The starting design is a 94-residue helical minibinder that lays its first, third and fourth helices against a largely helical site on a DUF4164 family protein from Neoroseomonas oryzicola. Every structure and every change in binding described here is computed, not measured.

Target sequence: MTEQSEPGAPARLDWLELSEDLQAVVDASRDVATAVDRLTAEHDRLGGTNDARQLQEALDNANQNLASAADALDRATRRLSEKAVAIVGLALDAEHGRM

Starting design: SVDEYFKINEEAQLKAIKILKEGGEDAAEKLEKLAEETEKKLKEVIKEAEKEAKEGNSFKDKAFLKFVKKNPPMYKVLKELVPAVRAALKAEKN

In silico complex, binder last:
């Protein structure tokens, strides 16, 4: 028999892709945690200094870094979720013989 | 606390990667249990952070809560993965 009898090969190969996509979520999540730590450190540092303009700019920068890291995490999470949905869809299509 | 959220979330993420790399016929069940355990822990931490943000007017806690509302915690992602892992395990047996 030919490979026609195993149309689910793409679903089997997704083990590695799932692991890689989940690793990307881990990496992005670590960047968010780092950005929160930096925001906290900047906030604590600002409490001990008297240059309000520079301190406010540092807080704004740290908040922007956090927002950027959160956006990257959102993109990595969406990619993982889309792949999970696709794997389920391919498995259902194979089971029902759908085109 | 914020620190506790990231610690628990990262532990769940690393355990999930280990489960996926090992594979095996019980991988989906392990992920499901991990998601349930993580959900219980993180819901308590988020609830505490919400309370602290309202009572303490903490800049850090309020920024964190906005982040959590927009980015799903890991247990929600794991729950979405379970059906995909089950499908992949079925294909592996074939």

The binder's first helix runs from the target's Val36 to its Trp15. The third meets the target around Leu39 and Leu73, while the fourth follows target Leu80 and Ile87 and also reaches Trp15. Each candidate is made from the working design, the best so far, and compared with it.

How does F6L + A87M alter the way the binder recognises the target? Predicted recognition worsens sharply. In the first helix, binder Phe6 rests against target Val32, Ala33 and Val36, while Ala87 in the fourth only grazes target Ile87 and Ala91. Leucine may cover the hydrophobic patch less well than a ring, but the candidate has no reliable modelled placement, and neither mutation can be singled out.

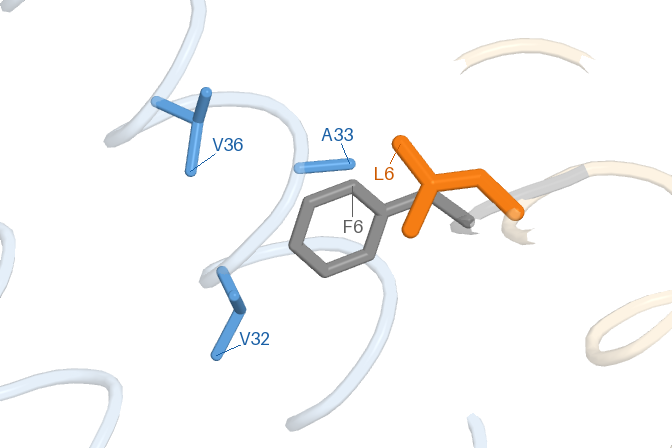
F6L beside target Val32, Ala33 and Val36, with the old side chain gray, the new one orange and target residues blue. Throughout, dashed lines are the polar contacts of just the one model drawn; the text counts only contacts that most of the models share.

How, does K21Y change binding? It erodes predicted binding. Binder Lys21, in the first helix, brushes target Ser19, whereas tyrosine finds no lasting contact. Binder Asn9 gains a hydrogen bond to target Ser29, so the contacts leave the decline largely unexplained.

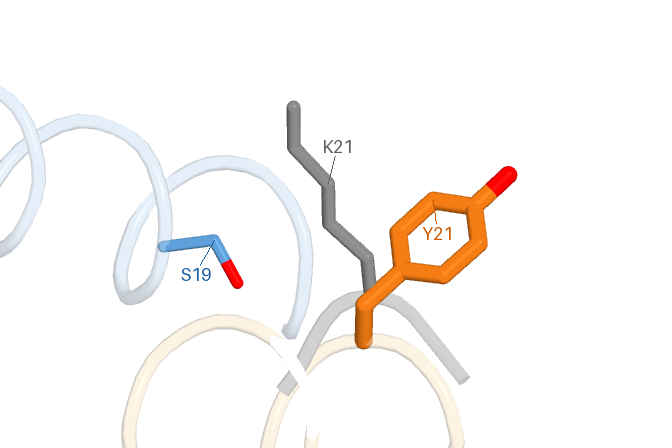
K21Y with target Ser19.

Does L89A + N94L weaken the interaction? Yes, the model predicts a weaker one. Binder Leu89, in the fourth helix, leans on target Trp15, and the terminal Asn94 hardly reaches target Glu6. Alanine offers the tryptophan ring less greasy surface, a plausible cost, though the mutations come together and the new binding position is uncertain.

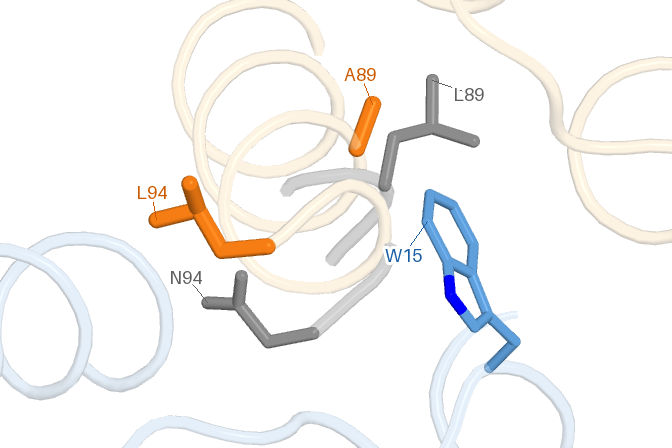
L89A + N94L with target Trp15.

Is the V2R + E80N variant an improvement over the working design? No, it is a predicted step backward. Binder position 2 stays at the fringe near target Val36. In the fourth helix, Glu80 hydrogen-bonds to target Ser81, which the shorter asparagine only skims. Binder Asn71 also loses its bond to the backbone of target Ala70, and binder Leu81 leaves target Leu80. These losses may outweigh a new contact between the two chains' Ala91 residues.

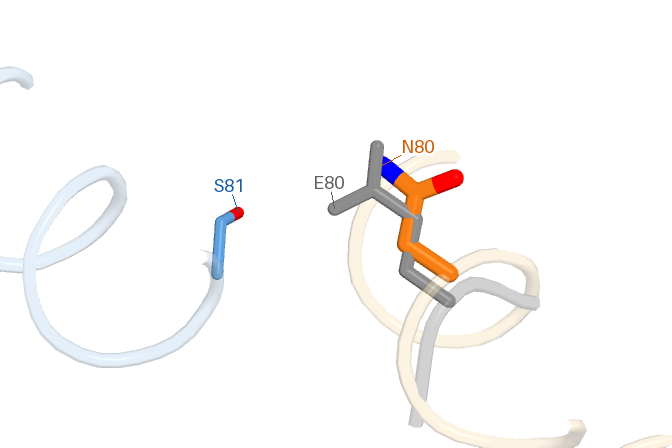
E80N with target Ser81.

Is L81Y + A84I harmful or helpful? Very harmful, the model suggests. Both sit in the fourth helix, where Leu81 meets target Leu18 and Leu80, and the binder's Ala84 fits against the target's Ala84 and Ile87. Enlarging both may crowd a close hydrophobic fit, but no trustworthy arrangement emerges to confirm it.

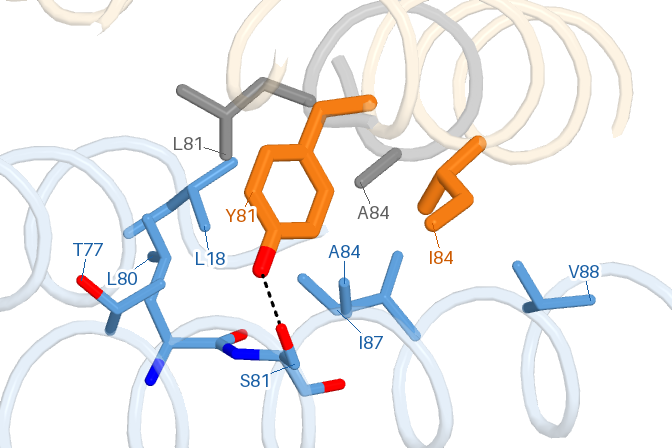
L81Y + A84I among target Leu18, Leu80, Ala84 and Ile87.

Can you tell me whether E10A + L89V improves or worsens binding? It greatly worsens predicted binding. Binder Glu10, in the first helix, forms a salt bridge with target Arg30, which alanine cannot do, and valine shortens the side chain facing target Trp15. Either could matter, and the model cannot place this candidate with confidence.

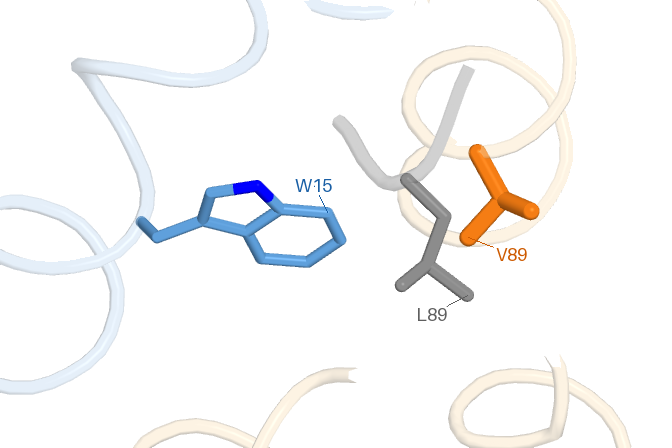
L89V with target Trp15.

What does F6P do to recognition of the target? Computed recognition worsens greatly, with no dependable docked position. On its own, this mutation removes the ring covering target Val32, Ala33 and Val36. Proline also lacks a backbone hydrogen-bond donor and may distort the first helix.

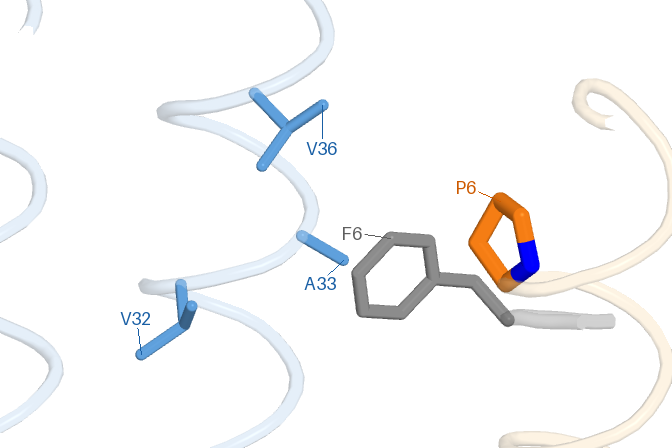
F6P with target Val32, Ala33 and Val36.

Briefly, how does G23D + V85T change binding? It erodes modelled binding. Binder Gly23, in a loop, has no regular contact, while aspartate touches and hydrogen-bonds to target Trp15. Threonine at 85, in the fourth helix, keeps valine's contact with that ring. The contacts do not explain the decline, though burying a hydroxyl or losing a flexible glycine could be costly.

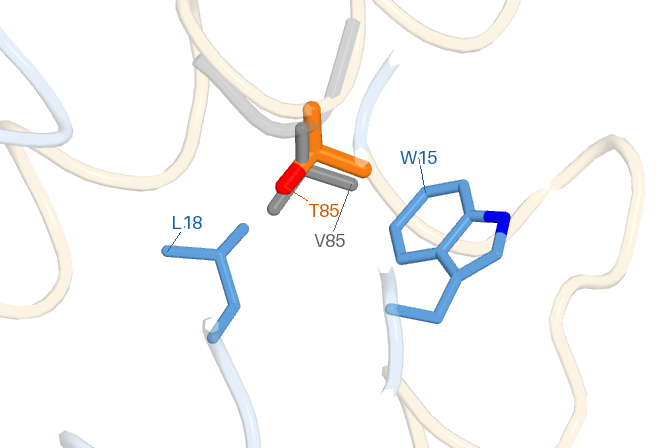
V85T with target Trp15 and Leu18.

Does F6D + E92M weaken the interaction? Yes, by a wide margin in the prediction. Aspartate replaces binder Phe6 with a charge, a poor match for the target's Val32, Ala33 and Val36. Methionine gives up the hydrogen bond from Glu92, in the fourth helix, to target Trp15. The resulting complex is too uncertain to read, and the effects cannot be separated.

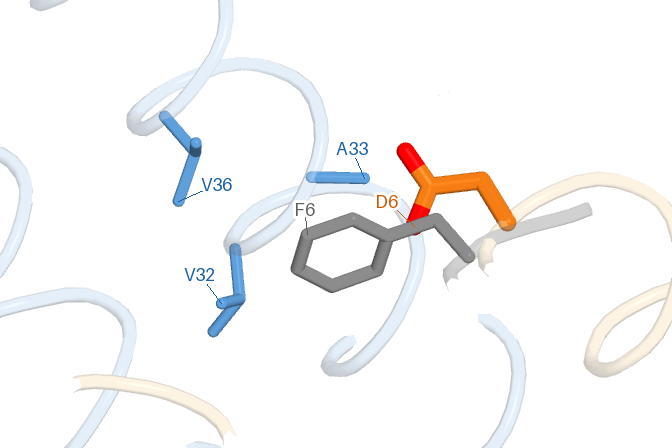
F6D with target Val32, Ala33 and Val36.

Is the Q13G + N71H variant an improvement over the working design? Yes, a predicted improvement. In the first helix, Gln13 touches target Val26 and hydrogen-bonds to Ser29. Glycine does little here, and binder Asn9 takes over Ser29. In the loop after the third helix, Asn71 bonds to the backbone of target Ala70 and touches Leu73, whereas histidine simply rests against Ala70. Binder Phe59 also gains target Thr40. The helices may settle better, though neither mutation can claim the credit. Both enter the working design.

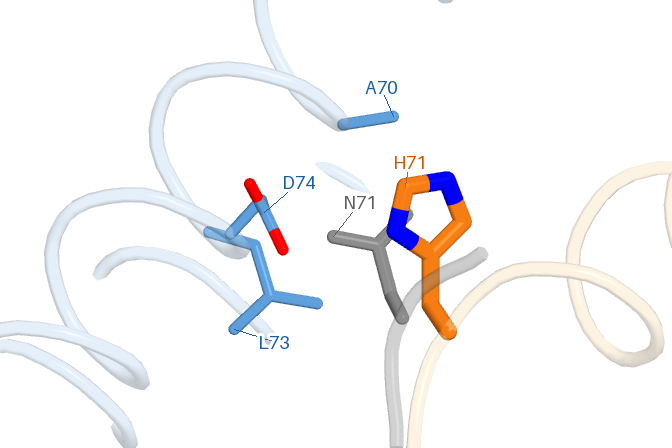
N71H with target Ala70, Leu73 and Asp74.

Is F67P + A84G harmful or helpful? Harmful, according to the model. Binder Phe67, in the third helix, spans target Val32, Ala70 and Leu73, but proline only brushes Leu66. Glycine at 84 loosens the contact with target Ala84 and Ile87. Both remove hydrophobic surface and tend to destabilise helices, which probably outweighs new contacts with target Thr77 and Leu80.

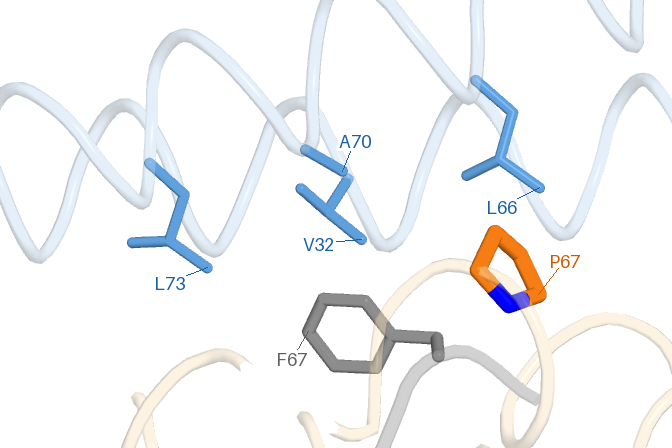
F67P with target Val32, Leu66, Ala70 and Leu73.

Does V77I improve or worsen binding? Neither; it looks neutral in the prediction. Binder Val77, in the fourth helix, now only skims target Leu22, Thr77 and Leu80. Isoleucine sits more firmly against Thr77, so an extra carbon seems to fit without benefit. Valine stays.

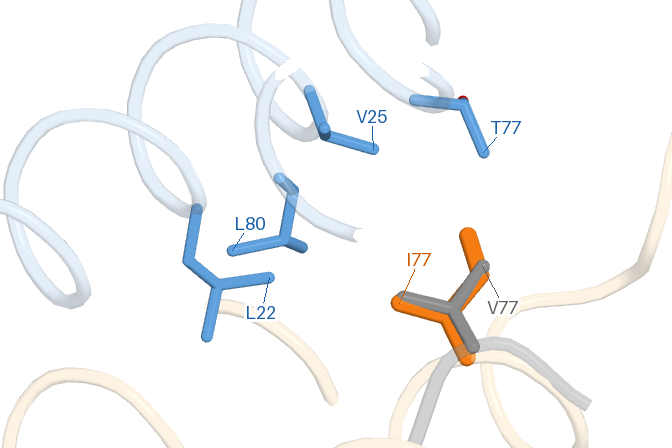
V77I with target Leu22, Thr77 and Leu80.

How does L81I alter recognition? Predicted recognition is essentially unchanged. Isoleucine keeps leucine's contacts with target Leu18 and Leu80 but drops Leu22, while binder Leu20 and Ala27 make new contacts with target Trp15. This hydrophobic patch appears to accept either isomer, and leucine stays.

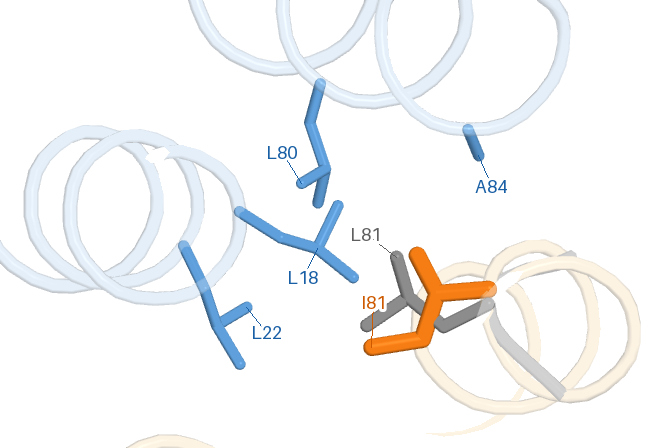
L81I with target Leu18, Leu22 and Leu80.

In short, what does E10W + F59G do to binding? It erodes predicted binding severely. Tryptophan at binder position 10 lies against target Val26 and Arg30 but forfeits the salt bridge. Glycine removes the third helix's Phe59 ring from target Leu39, Thr40 and His43, and neighbouring Lys60 loses target Val36 and its salt bridge to Asp37. That end of the helix probably loses its anchor, although either mutation may contribute.

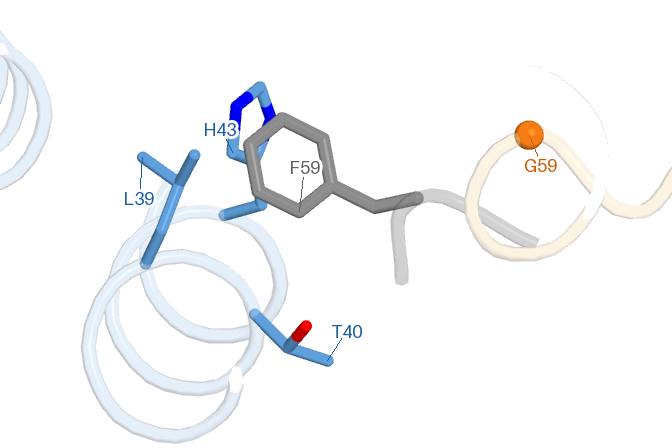
F59G with target Leu39, Thr40 and His43.

Does I17V weaken the interaction? No, the modelled interaction tightens. Valine keeps isoleucine's first-helix contacts with target Leu22 and Gln23, and binder Leu20 and Leu78 now also reach Leu22. The smaller side chain may let its neighbours close in. I17V joins the working design.

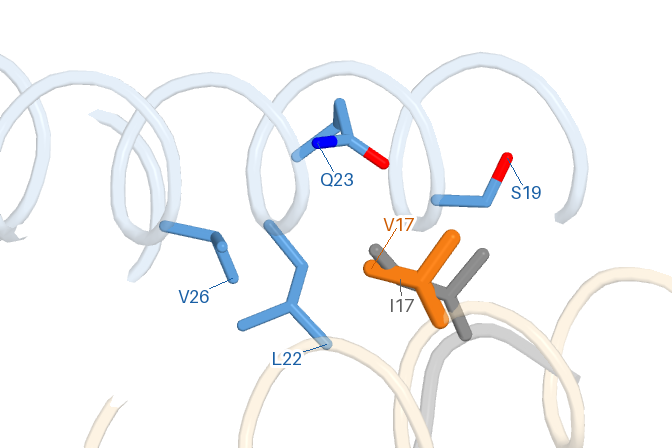
I17V with target Leu22 and Gln23.

Is the L81F + A91H variant an improvement over the working design? No, the model has it as a step backward. Phenylalanine meets the same target Leu18, Leu22 and Leu80 as leucine. Late in the fourth helix, histidine at 91 trades target Ala91 for Ala94, and binder His71 gains a hydrogen bond to target Asp74. The contacts give no clear cause, though the added bulk may fit poorly.

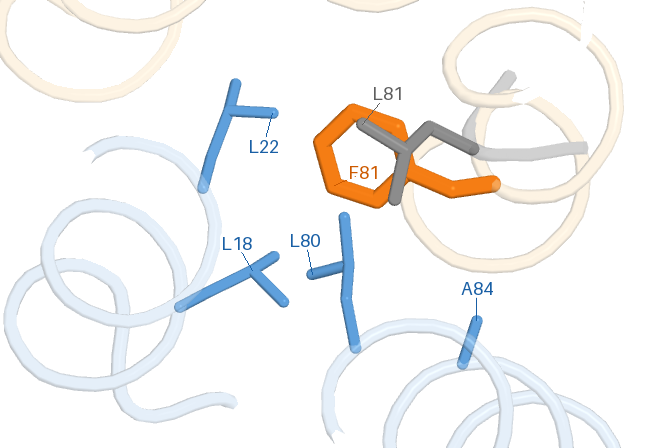
L81F with target Leu18, Leu22 and Leu80.

Is A63V + V82A harmful or helpful? Helpful, the prediction indicates. In the third helix, Ala63 scarcely reaches target Leu39, while valine nestles against both Val36 and Leu39. Binder position 82, in the fourth helix, has no lasting target contact either way. Binder Leu78 and Leu81 lose target Leu22, and Leu81 also loses Leu80. Filling the hydrophobic gap at 63 is a plausible benefit, but V82A could act through the binder's fold. Both are kept.

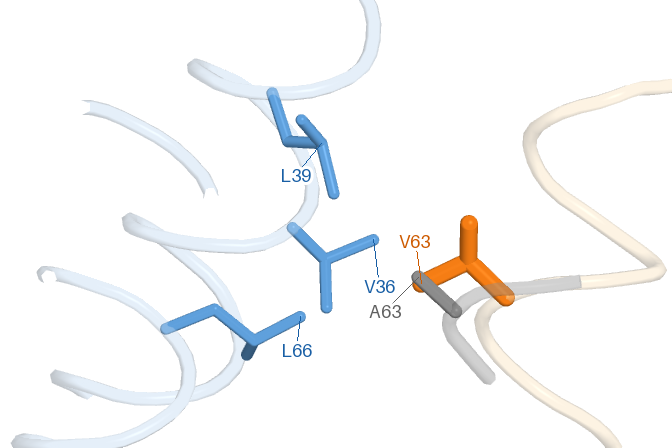
A63V with target Val36, Leu39 and Leu66.

This candidate is the best overall. It carries Q13G + I17V + A63V + N71H + V82A, has a confidently modelled interface, and is predicted to bind far better than the starting design.

Final design: SVDEYFKINEEAGLKAVKILKEGGEDAAEKLEKLAEETEKKLKEVIKEAEKEAKEGNSFKDKVFLKFVKKHPPMYKVLKELAPAVRAALKAEKN

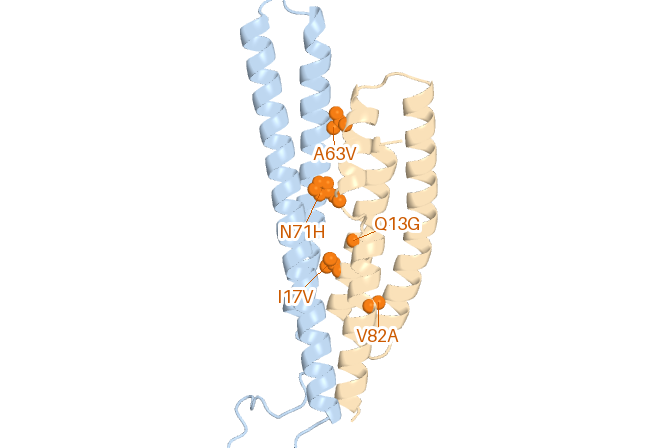
The whole final complex, with the target pale blue, the binder pale orange and side chains that differ from the start as orange spheres.

For this target, the predictions favor broad hydrophobic coverage sized to each spot. Aromatic rings at binder positions 6, 59 and 67 cover the target's Val32, Val36, Leu39 and Leu73, with valine at 63 filling in. Valine suits binder position 17 beside target Leu22, leucine or isoleucine suits 81 beside target Leu18, and alanine at 84 fits against target Ile87. Binder Leu20, Val85 and Leu89 surround target Trp15 with aliphatic side chains.

The favored design also supplies matching polar partners: binder Glu10 for target Arg30, Lys60 for Asp37, Asn9 for Ser29, His71 for Asp74 and Glu80 for Ser81.

The predictions argue against proline at binder position 6 and tyrosine at 21. Less firmly, because those mutations come in pairs, they discourage replacing the anchoring phenylalanines, shortening Leu89, giving up the Glu10 salt bridge, putting aromatic rings at 81, or changing the size of the binder's Ala84. An added hydrogen bond alone is no assurance of better predicted binding.